Designing an antibody Fv against an MrpR protein

The target is the MrpR N-terminal core-binding domain-containing protein from Paenibacillus.

Target sequence: MYNVNRKLQFLEDVDDEARPTFERVFDKAKEMESEFGKDLADCSLDELIAVFHHVAPEFTRTAIRNKESIEKYIDWCTEQGYRNEPNPLRECDEEWCYQFVTST

Starting Fv, numbered sequentially along each chain: VH: EVQLLESGGDLIQPGGSLRLSCAASGVIVSKNAMSWVRQAPGKGLEWVSIILRSGSTEYADSVKGRFTISRDNSKNTLYLQMHSLRAEDTAVYYCARVGSQHTRGVWGKGTTVTVSS VL: DIVMTQSPSFLSASVGDRVTITCRASQGIFEDLAWYQQKPGKAPKLLIQAASSLQSGVPSRFSGSGSGTEFTLTISSLQPEDFATYYCQQLFDTAPTFGQGTKVEIK

Backbone model:
Amino acid sequence: MYNVNRKLQFLEDVDDEARPTFERVFDKAKEMESEFGKDLADCSLDELIAVFHHVAPEFTRTAIRNKESIEKYIDWCTEQGYRNEPNPLRECDEEWCYQFVTST
Amino acid sequence: EVQLLESGGDLIQPGGSLRLSCAASGVIVSKNAMSWVRQAPGKGLEWVSIILRSGSTEYADSVKGRFTISRDNSKNTLYLQMHSLRAEDTAVYYCARVGSQHTRGVWGKGTTVTVSS
Amino acid sequence: DIVMTQSPSFLSASVGDRVTITCRASQGIFEDLAWYQQKPGKAPKLLIQAASSLQSGVPSRFSGSGSGTEFTLTISSLQPEDFATYYCQQLFDTAPTFGQGTKVEIK
């Protein structure tokens, strides 16, 4: 997992009810961070697409929640000054997330 | 061929405990979202509980705190541990692999639980 | 939890009739909906998944449509073996709830 302390700081800033969702997504995505050699916040849209396929959500609501979670982390990183580029997930809507729901 | 075979249904008194089993073949329990669904006599289908591939669980409000879904991956078996049973828990209990856009749902034959004083 | 409401609860029909059953979700569920047929003493049988995908071995007189909050199951020409209870189920989230059922009876 890349930038563990940064992610821990982010997790302290989110609502207690939402925190387990972010923790799960970060844990499931960490193998892809290792593969790409970078934090999720530095991934391109194509790399984030690969992350969402790797996380392999079973339900559409989960796929949407995964995208929203990473989108919020990227926005938070921008607010903290860790990055300056536009959020690559900004134009991706809920219907776009449907593609990541996987079979076993 | 995918098969789900429930067992452990019985006649039991209110307040009692019972464990249901679902033996799976042709599907790997740990690699699927698995659920329990029940049907009271003359009533509709009611979702009871789900266990996800990750091991995360969810329960219907009517059974929270009394029922526990679990699995034994070495036996490829799903379980429902039931405590503090009530008359309204009387039903046929089905084991199911939960379907999605990309995964065909599969159901067992059911096992009957009767809670009667 | 997402509430699934079927209508009608009961339907009386003759062989050869066109039958339509509706299912309404309390919030958008995209196309994450399944239809089941159940005969007395039997487990439910999956007919349609993903709102409109007919399952292998299910007669082509069955069809499903809809997205979002409103869905229909249609039987184009009712056969004697189609007298049963039909259920919808949402598969959008981790609490995959059912409609209350529609019993189709012979007229």

All structures and outcomes here are computed predictions, and none has been checked by experiment.

1. Problem: What happens when heavy-chain L52N joins light-chain L91Y and F92L? Solution: The result is a large predicted loss, so the starting design remains the running best. Originally, heavy-chain L52 rests on target F59, which light-chain L91 grazes. Light-chain F92 covers target T60, R61 and I64 and makes backbone hydrogen bonds to T60 and R61. The mutant cannot be placed reliably, so disruption of this largely hydrophobic patch is only an inference.

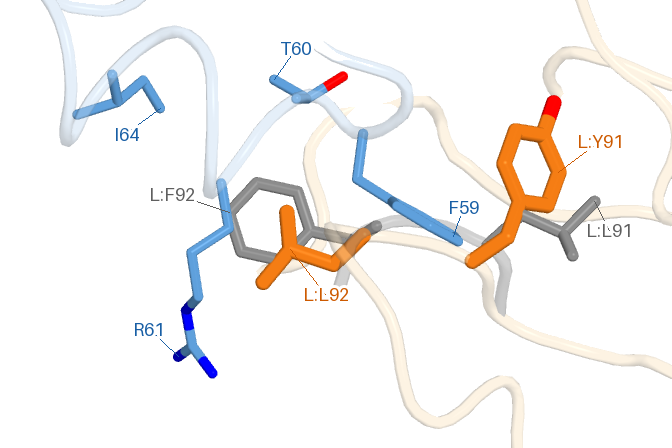
Light-chain F92L and L91Y are overlaid on the earlier pose near target F59, T60, R61 and I64, with old side chains gray, new ones orange and target residues blue. The close-ups each come from a single predicted structure, whose polar contacts are dashed; only those that persist from model to model count as bonds in the text.

2. Problem: What if the same positions take heavy-chain L52F with light-chain L91Y and F92M? Solution: This mutant comes out far behind in the prediction, again without a dependable pose. Keeping heavy-chain 52 and light-chain 92 hydrophobic is therefore not enough. Both mutants share light-chain L91Y, whose ring may crowd target F59, but neither isolates it.

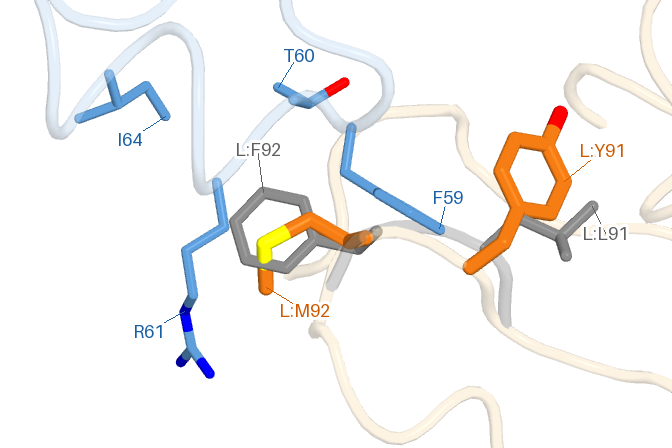
Light-chain F92M and L91Y are overlaid on the earlier pose beside target F59, T60, R61 and I64.

3. Problem: How does CDR-H3 respond to heavy-chain V98P and S100N? Solution: The pair brings a large predicted gain and becomes the running best. Heavy-chain 98 trades contact with target F59 for a backbone hydrogen bond to target T104. Where serine only brushed the surface, heavy-chain N100 hydrogen-bonds to the target backbone at E58 and T102 and lies against T104. Heavy-chain A33 and R53 gain bonds to the target's tail, while heavy-chain N32 loses its own. Proline may steady the loop while the longer amide reaches exposed backbone, though their effects cannot be separated.

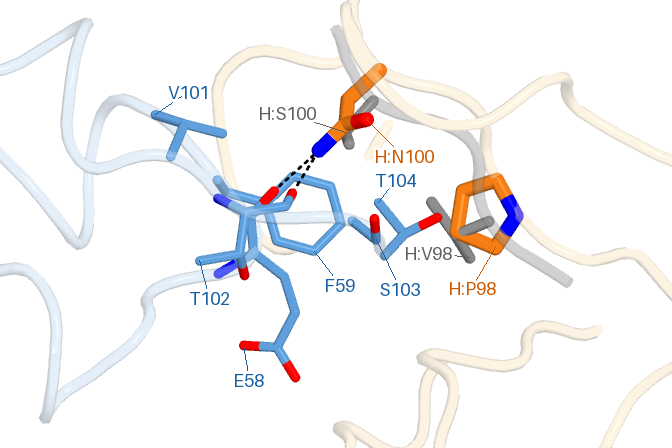
Heavy-chain V98P and S100N appear with target E58, F59 and V101 through T104.

4. Problem: What follows from heavy-chain G99L and T103Y plus light-chain F30Y? Solution: They are predicted to impair binding severely, and no trustworthy pose emerges. In the running best, heavy-chain G99 skims target T104 and heavy-chain T103 bonds to that residue's backbone. Light-chain F30 sits among target T60, I64, E94, E95 and Y98. Every mutation adds bulk, so crowding is plausible, as is a need for glycine's flexibility.

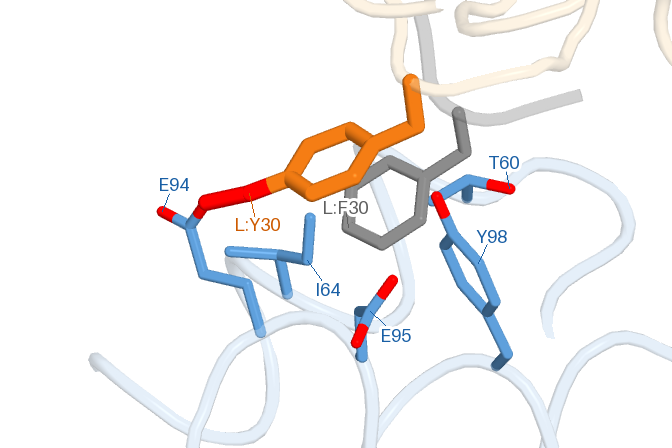
Light-chain F30Y is shown among target T60, I64, E94, E95 and Y98.

5. Problem: How do heavy-chain L52Y and light-chain T94H fare around target F59? Solution: The mutant underperforms heavily in silico. The tyrosine keeps leucine's contact with target F59, but the histidine hardly reaches the ring that threonine pressed against. Looser packing there may outweigh a hydrogen bond gained between light-chain Q27 and target R61, although either mutation could be responsible.

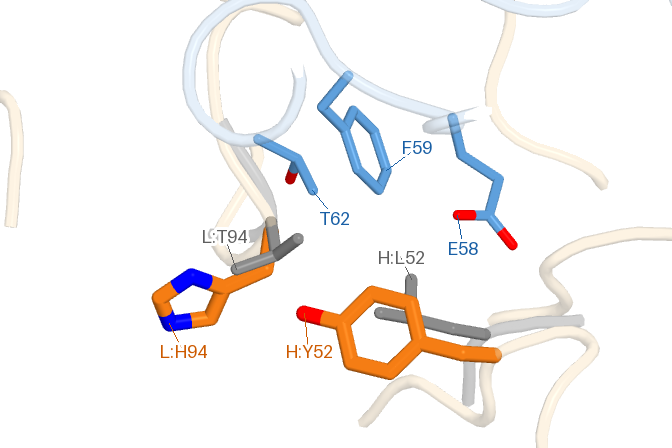
Heavy-chain L52Y and light-chain T94H are drawn with target E58, F59 and T62.

6. Problem: Where do heavy-chain A33P and T103I with light-chain E31R lead? Solution: The mutant comes out ahead in the prediction, and all three mutations carry forward. Light-chain E31 had no stable contact, whereas arginine forms a salt bridge with target E95, a sensible match for an acidic patch. Heavy-chain P33, which lacks a backbone NH, gives up alanine's bond to target T104 and settles against target E58 and F59. Heavy-chain I103 also loses a bond to T104 and only grazes target S103, while heavy-chain L52 shifts from target F59 to E58. The new contacts apparently outweigh those surrendered at the tail.

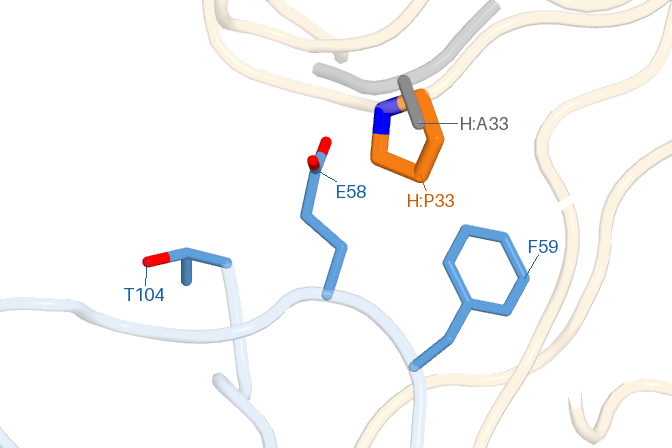
Heavy-chain A33P is shown beside target E58, F59 and T104.

7. Problem: What is the effect of light-chain R31L and A50E? Solution: It is a predicted loss. Light-chain L31 cannot keep the salt bridge to target E95 and merely brushes target Y98. Light-chain E50 gains a hydrogen bond to Y98, which alanine scarcely reached. That bond probably cannot make up for removing a positive charge and adding a negative one near an acidic surface.

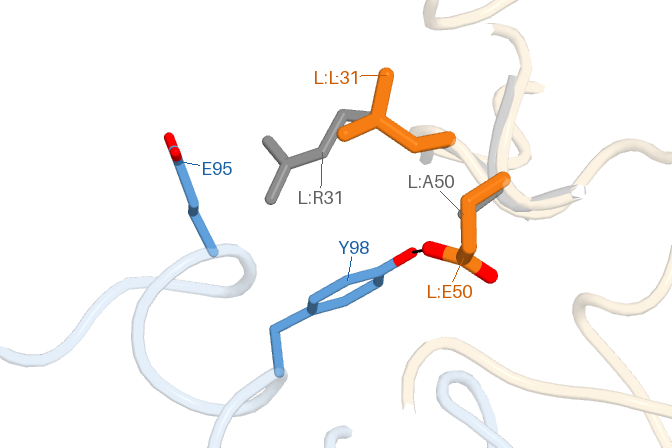
Light-chain R31L and A50E appear with target E95 and Y98.

8. Problem: And if light-chain R31L is paired with light-chain T94Y? Solution: This mutant also falls behind the running best in the prediction. Light-chain Y94 contacts target F59, as threonine did, while the salt bridge to target E95 disappears again. The missing charge pair is the likeliest cause common to this mutant and the previous one, though R31L is never tested alone.

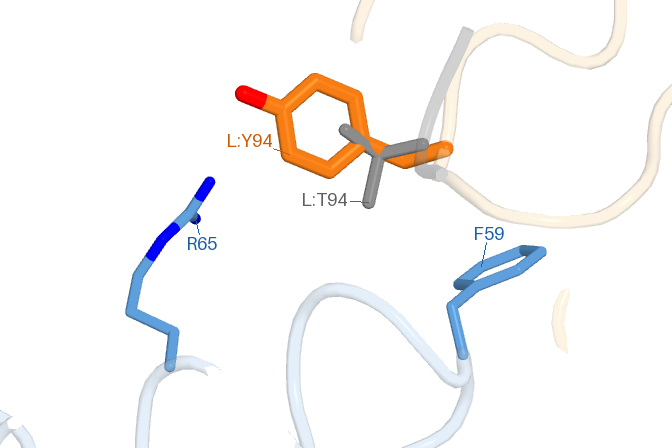
Light-chain T94Y is drawn near target F59 and R65.

9. Problem: What do heavy-chain N100E and light-chain D93Y do together? Solution: Predicted binding drops sharply, and the mutant's position on the target is uncertain. Heavy-chain N100 had touched target V101 and bonded to the backbone of target T102, while light-chain D93 had formed a salt bridge with target R61. Glutamate cannot donate a hydrogen bond as asparagine does, and tyrosine has no negative charge, so either change could explain the loss.

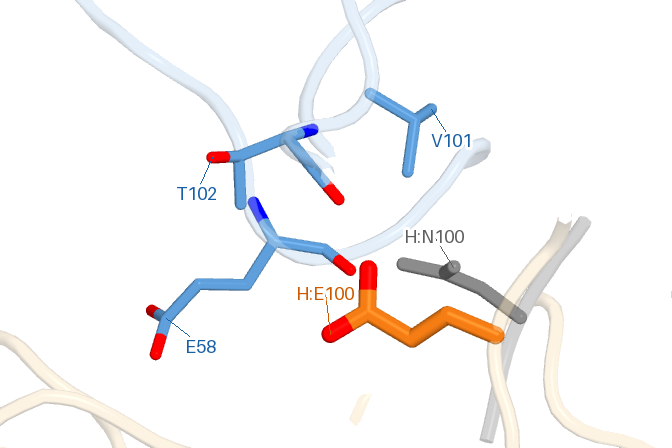
Heavy-chain N100E is overlaid on the earlier pose with target E58, V101 and T102.

10. Problem: How does CDR-L1 take to light-chain F30V and D32N? Solution: The mutant outperforms the running best in silico and replaces it. Light-chain V30 lets go of target T60 but still meets target E94, E95 and Y98. Light-chain N32 keeps aspartate's hydrogen bond to T60 and now leans on Y98 instead of bonding to it. Heavy-chain Q101 exchanges its bond to the Y98 side chain for one to T60 and reaches target V101, and heavy-chain L52 regains target F59. Less bulk and less negative charge beside the target's glutamates may let the loops settle more closely.

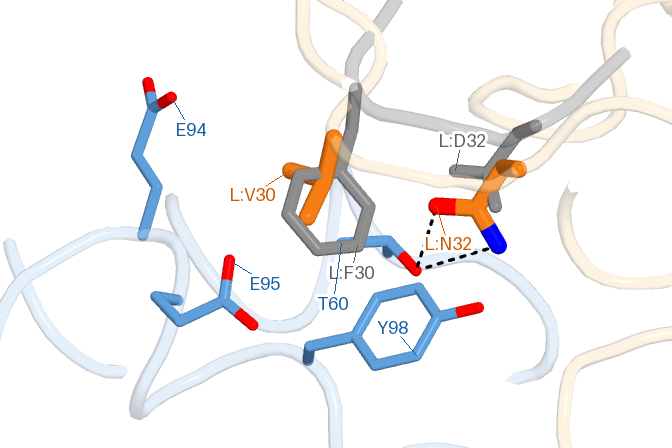
Light-chain F30V and D32N are shown with target T60, E94, E95 and Y98.

11. Problem: What comes of light-chain R31K and D93S? Solution: A large predicted loss follows. Light-chain K31 still touches target Y98 but lacks arginine's backbone hydrogen bond to it and the salt bridge to target E95. Light-chain S93 stays against target R61 without pairing with its charge, and heavy-chain Q101 and H102 lose hydrogen bonds too. The salt bridges probably matter, and in this model lysine's charge alone does not reproduce arginine's interaction.

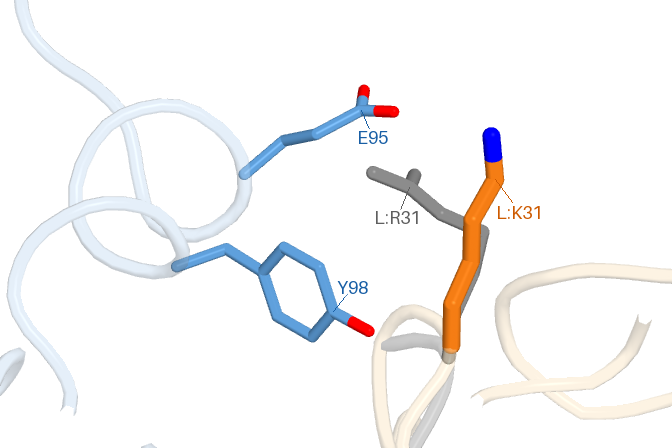
Light-chain R31K appears beside target E95 and Y98.

12. Problem: How do heavy-chain K31Q and Q101I compare with the running best? Solution: They are predicted to impair binding. Heavy-chain 31 makes no lasting contact before or after. Heavy-chain I101 remains against target Y98 but forfeits glutamine's hydrogen bonds to target T60 and the Y98 backbone, along with its contact with target V101. Losing that amide is the more likely explanation.

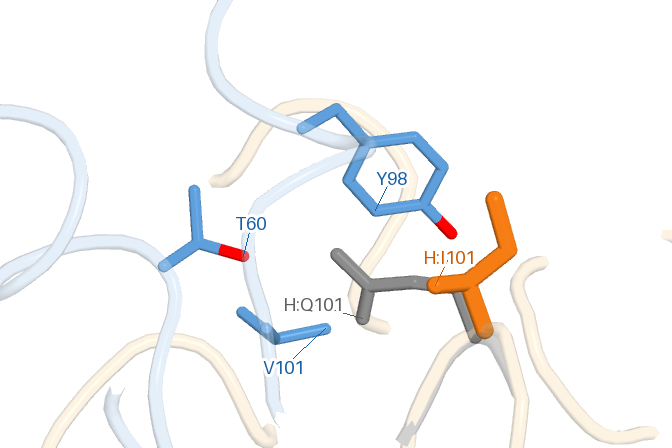
Heavy-chain Q101I is drawn with target T60, Y98 and V101.

13. Problem: What happens in CDR-H2 with heavy-chain I50F and L52T? Solution: The mutant lands far behind in the prediction. Heavy-chain F50 maintains isoleucine's contact with target F59, but heavy-chain T52 only skims target E58 and F59. Heavy-chain P33 loses its hold on both, and heavy-chain Q101 loses its bond to target T60. A bulkier residue beside a shorter, more polar one may distort the pocket around F59.

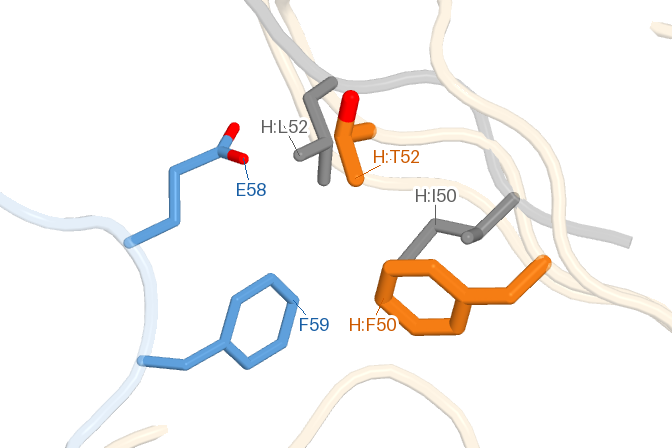
Heavy-chain I50F and L52T are shown next to target E58 and F59.

14. Problem: What about heavy-chain N100Y with light-chain V30I? Solution: In silico, the pair underperforms by a wide margin. Heavy-chain Y100 still meets target V101 but drops the bond to the target T102 backbone. Light-chain I30 retains target E94 and E95 but loses Y98. Heavy-chain Q101 also loses its hydrogen bonds, suggesting that the large neighbouring ring displaces CDR-H3, though the light-chain mutation may contribute.

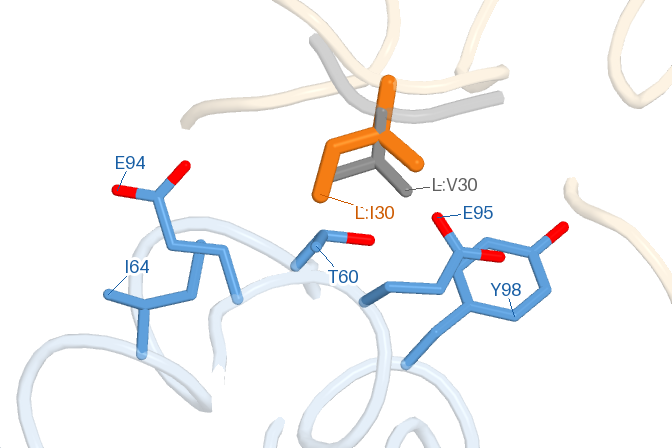
Light-chain V30I appears among target T60, I64, E94, E95 and Y98.

15. Problem: How does heavy-chain L52M combine with light-chain N32D and D93S? Solution: The combination gives a large predicted loss. Heavy-chain M52 lies against target E58 instead of F59. Light-chain D32 bonds to target Y98 as well as T60, while light-chain S93 again touches target R61 without a salt bridge. Heavy-chain Q101 loses target T60 and V101. Every mutant that replaces light-chain D93 fares far worse, which implicates its charge, although other mutations always accompany the change.

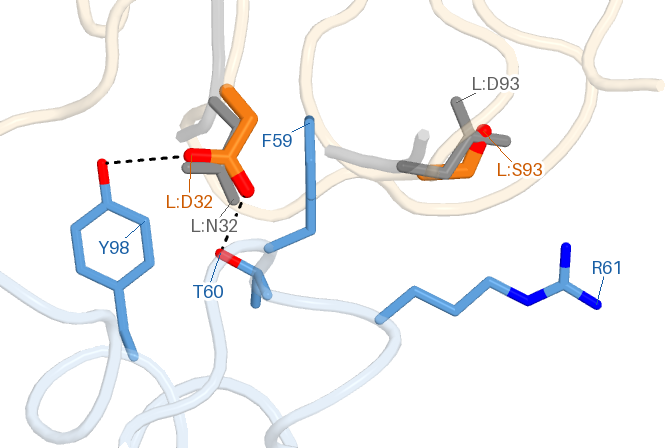
Light-chain N32D and D93S are drawn with target F59, T60, R61 and Y98.

The best design overall is mutant 10, which comes out far ahead of the start in the prediction and has a confidently modelled interface. It carries heavy-chain A33P, V98P, S100N and T103I, and light-chain F30V, E31R and D32N.

Final Fv: VH: EVQLLESGGDLIQPGGSLRLSCAASGVIVSKNPMSWVRQAPGKGLEWVSIILRSGSTEYADSVKGRFTISRDNSKNTLYLQMHSLRAEDTAVYYCARPGNQHIRGVWGKGTTVTVSS VL: DIVMTQSPSFLSASVGDRVTITCRASQGIVRNLAWYQQKPGKAPKLLIQAASSLQSGVPSRFSGSGSGTEFTLTISSLQPEDFATYYCQQLFDTAPTFGQGTKVEIK

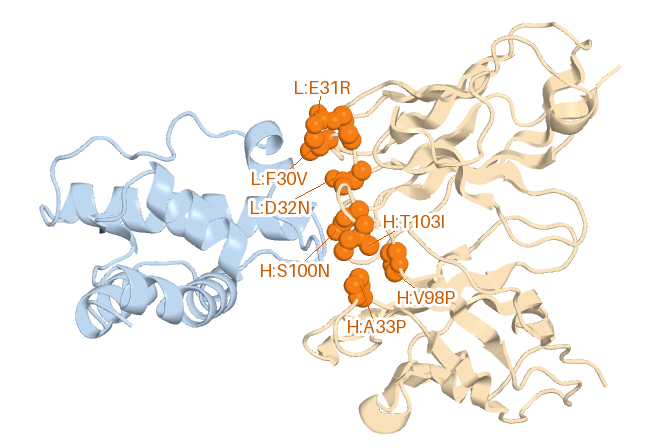
The final complex shows the target in pale blue and the binder in pale orange, with side chains that differ from the start as orange spheres.

What, then, does this target want from a binder? The predictions favor enclosing target F59 with modestly sized, mostly nonpolar side chains: heavy-chain P33, I50 and L52, and light-chain T94 and P96. Beside them, light-chain F92 covers target T60, R61 and I64. Around this core they favor complementary charges, with heavy-chain R53 on target E58, light-chain D93 on target R61 and light-chain R31 on target E95. Neutral amides suit the polar surface, where heavy-chain N100 bonds to the target T102 backbone, and heavy-chain Q101 and light-chain N32 engage target T60 and Y98. The favored design also has proline at heavy-chain 98 and a compact valine at light-chain 30.

The predictions argue against breaking the salt bridges, replacing the CDR-H3 amides, or adding aromatic bulk around target F59 or within CDR-H3. Because every mutant changes several residues, these preferences are firmer for the combinations than for any single position.